The target is a DUF6314 domain-containing protein from Bradyrhizobium: MIADGPQAAVVSAWRSPGDVFACLRGEWKLLRRLDGRGWMQGTATFSDGADGNLAYHERGRVRLDAQEFKAERKYVFAARAAGFAVYFAETPLRLFHEVKLTLANGTLTGQASHLCAADLYRSRYAFLPDGRFTIEHEVSGPKKSYLLSTMFAR

The starting binder is a nanobody, numbered sequentially: QVQLQESGGGLVQAGDSLRLSCAASGRSISTYTIGWFRQAPGKEREFVAASRSSTMYADSVKGRFTISRNNAKNTVYLQMNSLKPEDTAVYYCVAGTDPLLVGNYKEEEYDYWGQGTQVTVSS

All structures and binding effects here are computed predictions, not laboratory measurements.

## Mutant 1

Q: Good or bad for binding: p.Leu101Gln?

A: Bad, by prediction. Binder Leu101, in CDR3, only grazes target Arg73, which does little to explain the setback. The mutant cannot be placed reliably, and the starting nanobody remains the working design.

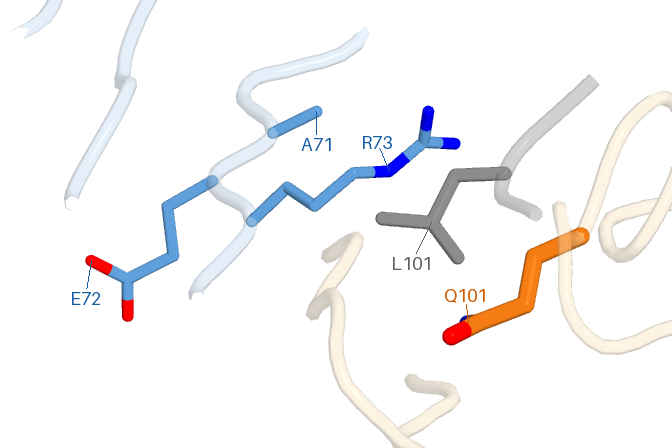
Binder p.Leu101Gln, old side chain gray and new orange, with target Ala71, Glu72 and Arg73 in blue. Dashes in these pictures mark polar contacts in a single prediction; only those that persist from model to model count as bonds in the text.

## Mutant 2

Q: Is p.Ser53Arg harmful or helpful?

A: Very harmful, the prediction suggests. In CDR2, Ser53 brushes target Lys74, Phe88, Ala89 and Glu90. Arginine leaves the binding mode uncertain, perhaps because it is too bulky here.

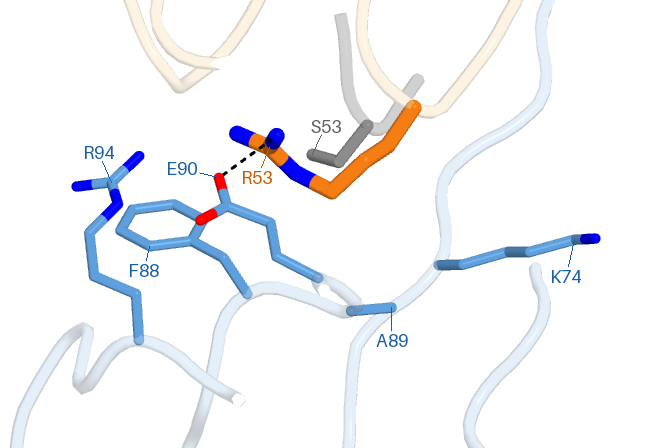
Binder p.Ser53Arg with target Lys74, Phe88 and Glu90.

## Mutant 3

Q: Would you be able to tell me whether p.Leu100Val damages the interface?

A: Yes, predicted binding likely suffers. CDR3's Leu100 nestles against target Phe96, Tyr121, His137 and Leu148. Valine may be too short for this largely hydrophobic patch, though its placement is unresolved.

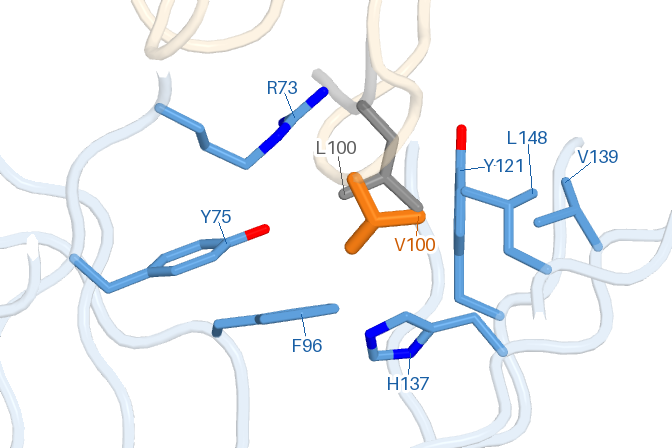
Binder p.Leu100Val with target Phe96, Tyr121, His137 and Leu148.

## Mutant 4

Q: Good or bad for binding: p.Arg52Tyr?

A: Bad, as modelled. CDR2's Arg52 forms a salt bridge with target Glu90, despite target Arg94 nearby. No dependable complex emerges with tyrosine; losing the bridge may outweigh any relief from repulsion.

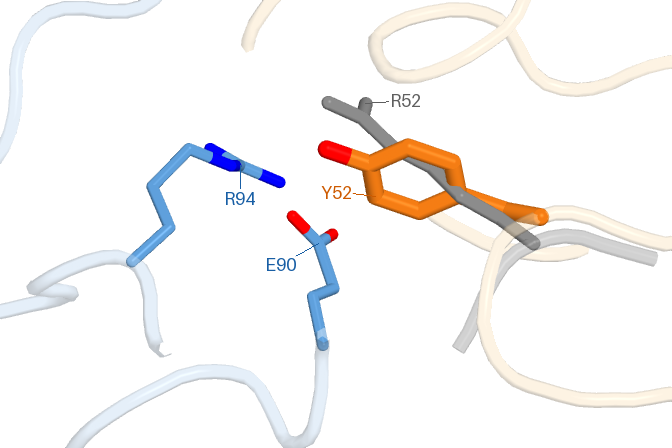
Binder p.Arg52Tyr, overlaid on the earlier pose, with target Glu90 and Arg94.

## Mutant 5

Q: Is p.Tyr57Pro harmful or helpful?

A: Apparently harmful to predicted binding. CDR2's Tyr57 hydrogen-bonds to target Lys70, backbone to backbone. Proline lacks an amide hydrogen and constrains the chain, so it may disrupt this pairing, although the mutant's geometry is uncertain.

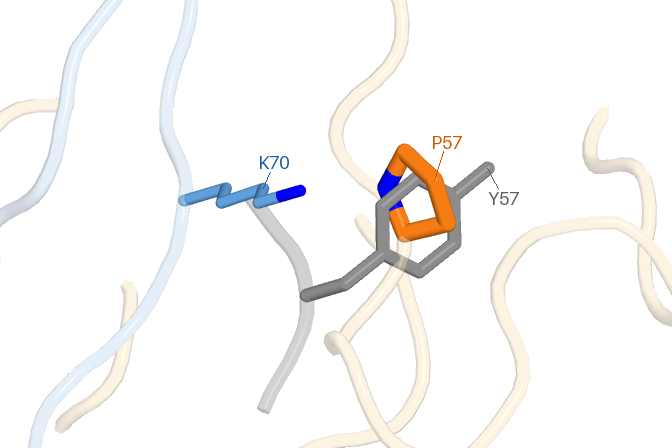
Binder p.Tyr57Pro with target Lys70.

## Mutant 6

Q: Does p.Ser53Gln/p.Asp59Asn damage the interface?

A: Yes, binding is expected to suffer. In CDR2, Asn59 removes a negative charge near target Glu68, while Gln53 might crowd target Phe88 and Ala89. The complex is unreliable, and neither substitution can be blamed alone.

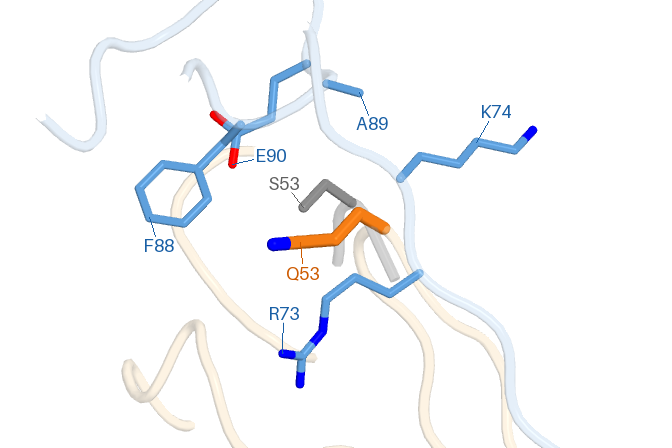
Binder p.Ser53Gln with target Lys74, Phe88, Ala89 and Glu90.

## Mutant 7

Q: Good or bad for binding: p.Asp98Met?

A: Bad, by prediction. CDR3's Asp98 hydrogen-bonds to target Tyr121 and Tyr146 and forms a salt bridge with target Lys144. Methionine yields no trustworthy arrangement, plausibly because it cannot replace these polar contacts.

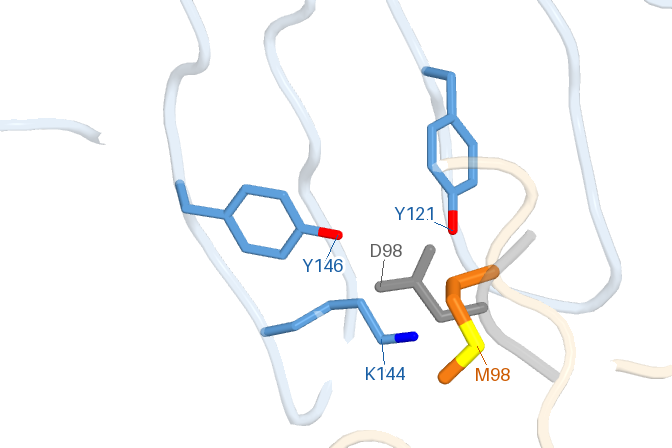
Binder p.Asp98Met with target Tyr121, Lys144 and Tyr146.

## Mutant 8

Q: Is p.Gly103Leu harmful or helpful?

A: Very helpful, the prediction suggests. CDR3's Gly103 has no lasting target contact, whereas leucine rests against target Arg37 and Tyr146, probably burying exposed surface. Binder Ser54 also gains a hydrogen bond to target Lys74's backbone. This becomes the working design.

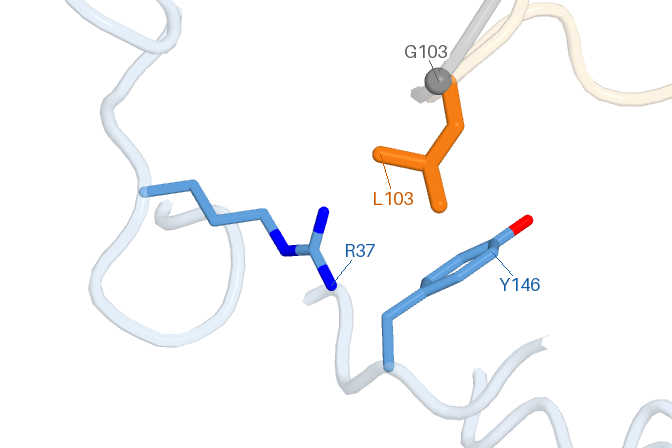
Binder p.Gly103Leu with target Arg37 and Tyr146.

## Mutant 9

Q: Can you tell me whether p.Ser54Asn/p.Glu109Gln damages the interface?

A: No, predicted binding likely benefits. CDR2's Asn54 keeps serine's contacts with target Arg73 and Lys74, and its longer side chain adds a hydrogen bond to target Tyr75. In CDR3, position 109 trades a salt bridge with target Lys144 for a hydrogen bond to target Lys143's backbone. Either substitution could be responsible; both are carried forward.

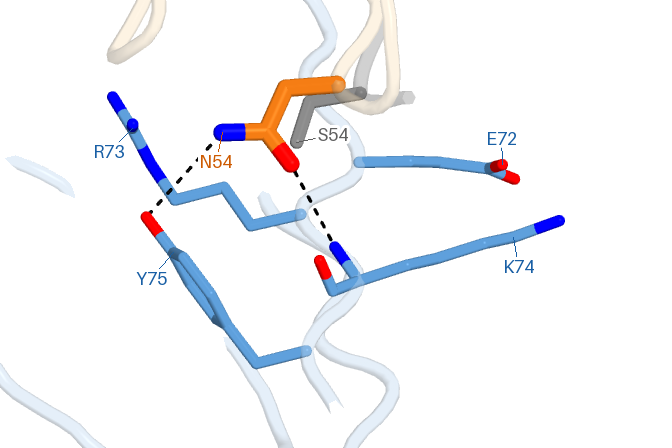
Binder p.Ser54Asn with target Arg73, Lys74 and Tyr75.

## Mutant 10

Q: Good or bad for binding: p.Val102Met?

A: Very bad, as modelled. This CDR3 position still touches target Leu34, Tyr146 and Leu148. Despite some new CDR2 contacts, hydrogen bonds vanish between binder Asn54 and target Tyr75, and between binder Leu101's backbone and target Arg73. The longer methionine may shift the nanobody.

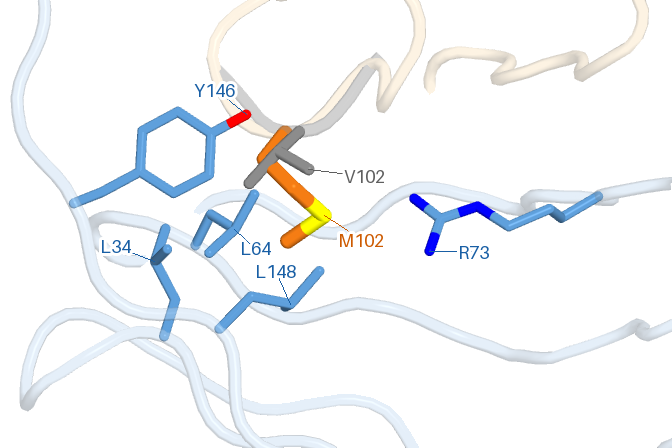
Binder p.Val102Met with target Leu34, Tyr146 and Leu148.

## Mutant 11

Q: Is p.Tyr105Leu harmful or helpful?

A: Apparently very harmful to predicted binding. CDR3's Tyr105 lies against target Leu64, Asp65 and Phe69, hydrogen-bonding to the aspartate. Leucine loses Asp65 entirely, and CDR2 contacts rearrange. Tyrosine's reach and hydroxyl probably suit this partly polar patch.

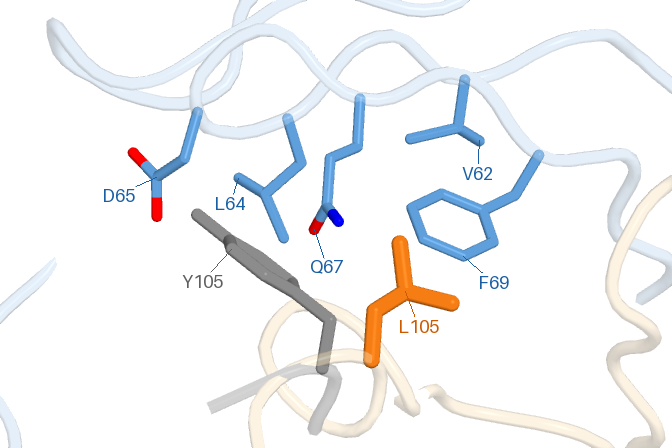
Binder p.Tyr105Leu with target Leu64, Asp65 and Phe69.

## Mutant 12

Q: Does p.Asp111Ser damage the interface?

A: No, predicted binding likely holds. Serine gives up CDR3's salt bridge with target Lys143, suggesting that this pairing contributes little. The working design keeps Asp111.

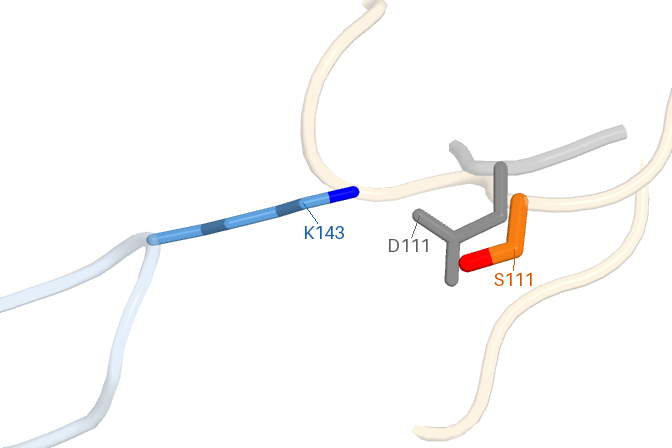
Binder p.Asp111Ser with target Lys143.

## Mutant 13

Q: Good or bad for binding: p.Asn104Ala?

A: Good, by prediction. Neither residue at this CDR3 position touches the target consistently, and binder Leu101 loses its backbone hydrogen bond to target Arg73, so the contacts do not explain the gain. Ala104 joins the working design.

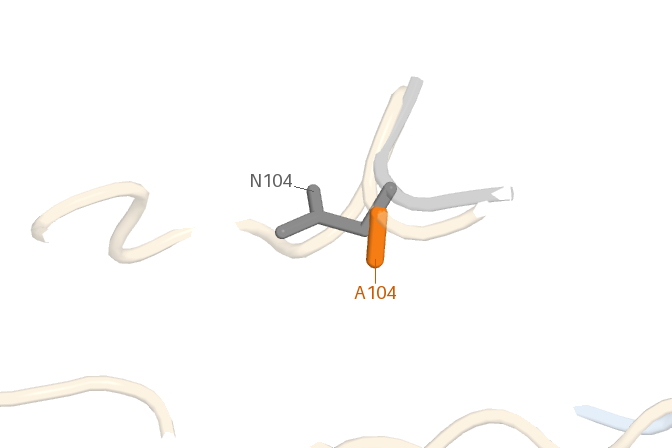
Binder p.Asn104Ala, with no target residue near enough to draw.

## Mutant 14

Q: Is p.Val102Ala harmful or helpful?

A: Neither, the prediction suggests. Alanine retains valine's contacts with target Leu34, Tyr146 and Leu148, while binder Asp98 exchanges its bridge to target Lys144 for contacts with Tyr146. Shrinking this side chain seems safer than enlarging it. Val102 stays.

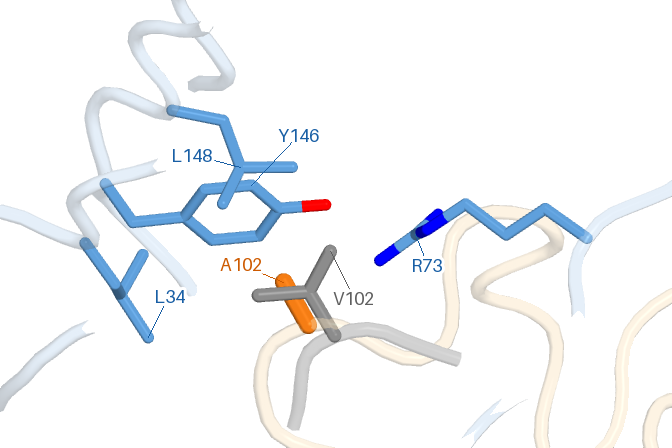
Binder p.Val102Ala with target Leu34, Tyr146 and Leu148.

## Mutant 15

Q: Can you tell me whether p.Leu103Lys/p.Tyr105Phe damages the interface?

A: Yes, predicted binding likely suffers greatly. Binder Lys103 abandons target Arg37 and Tyr146 for a salt bridge with target Asp35. Binder Phe105 preserves tyrosine's packing but lacks the hydroxyl that bonds to target Asp65. Either loss could matter.

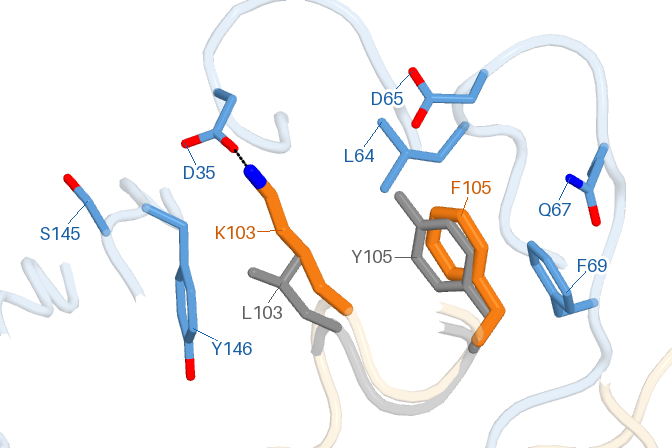
Binder p.Leu103Lys/p.Tyr105Phe with target Asp35, Asp65, Phe69 and Tyr146.

## Mutant 16

Q: Good or bad for binding: p.Val102Leu/p.Leu103Gln?

A: Very bad, as modelled. Binder Leu102 keeps valine's partners, while Gln103 retains target Tyr146 but loses target Arg37. Binder Leu100 also leaves target Phe88. Extra bulk at 102, polarity at 103, or both may be responsible.

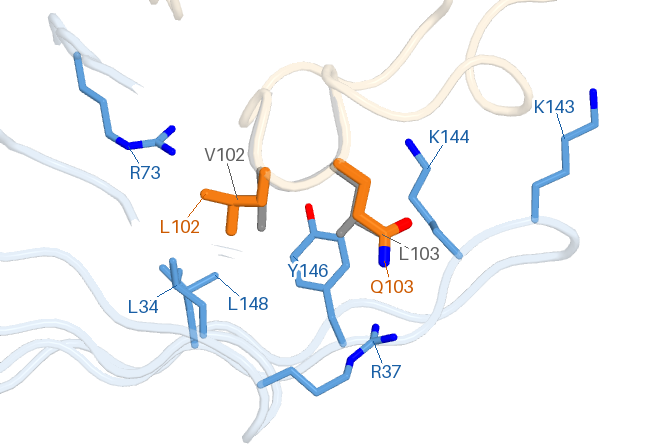
Binder p.Val102Leu/p.Leu103Gln with target Leu34, Arg37, Tyr146 and Leu148.

## Mutant 17

Q: Is p.Ser30Pro harmful or helpful?

A: Neither, by prediction. CDR1's Ser30 only skims target Glu90, and proline makes no persistent contact, so the position seems peripheral. The working design keeps serine.

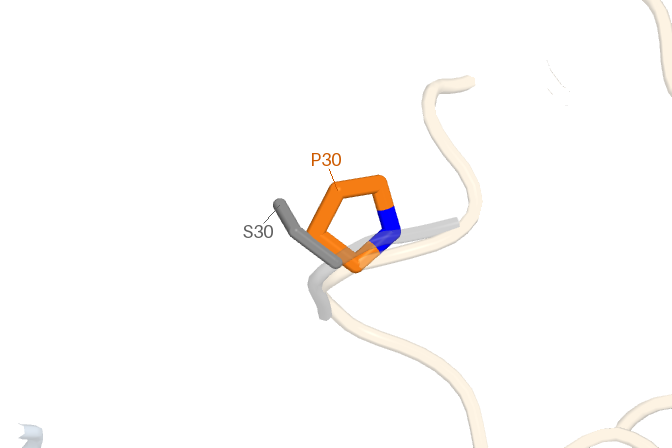
Binder p.Ser30Pro, with no target residue near enough to draw.

## Mutant 18

Q: Does p.Asn54Glu/p.Asp98Tyr damage the interface?

A: Yes, binding is expected to suffer greatly. Binder Glu54 gains a salt bridge with target Arg73 but loses hydrogen bonds to target Lys74 and Tyr75. Binder Tyr98 merely leans on target Lys144, forfeiting that salt bridge and the hydrogen bond to target Tyr121. Both substitutions may contribute, and neither is kept.

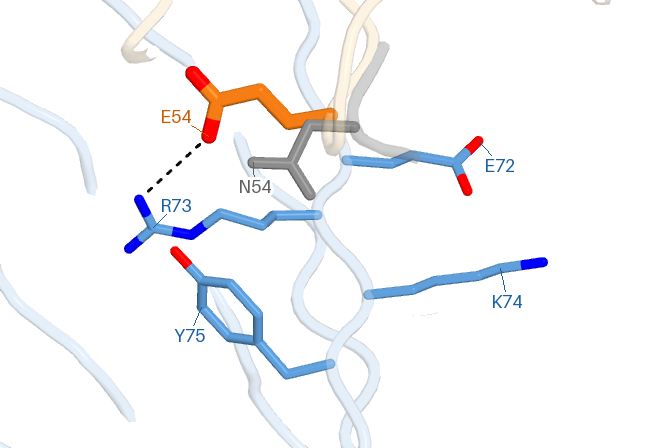
Binder p.Asn54Glu with target Arg73, Lys74 and Tyr75.

## What the predictions favor

The best design carries p.Ser54Asn/p.Gly103Leu/p.Asn104Ala/p.Glu109Gln and is predicted to bind far better than the start, with a confidently modelled interface: QVQLQESGGGLVQAGDSLRLSCAASGRSISTYTIGWFRQAPGKEREFVAASRSNTMYADSVKGRFTISRNNAKNTVYLQMNSLKPEDTAVYYCVAGTDPLLVLAYKEEQYDYWGQGTQVTVSS

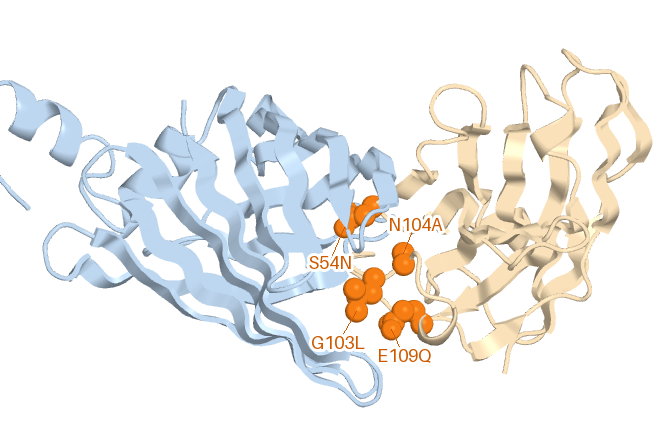
The final complex, target pale blue and binder pale orange, with substituted side chains as orange spheres.

The predictions favor a hydrophobic stretch in CDR3: Pro99 and Leu100 against target Phe88 and Tyr121, a small valine or alanine at 102 against target Leu34, Tyr146 and Leu148, and Leu103 against target Arg37 and Tyr146. Polar anchors flank it, with binder Asp98 engaging target Tyr121 and Lys144, and binder Tyr105 bonding to target Asp65. Binder Ala104 is favored for unclear reasons.

In CDR2, they favor Arg52 opposite target Glu90, a small residue at 53, and backbone pairing of 55, 57 and 59 with target Glu72, Lys70 and Glu68. Neutral hydrogen-bonding amides at binder positions 54 and 109 are supported as a pair.

They disfavor bulk at binder positions 53 and 102, proline at 57, valine at 100, glutamine at 101, and replacements that sacrifice the polar contacts of Arg52, Asp98 or Tyr105.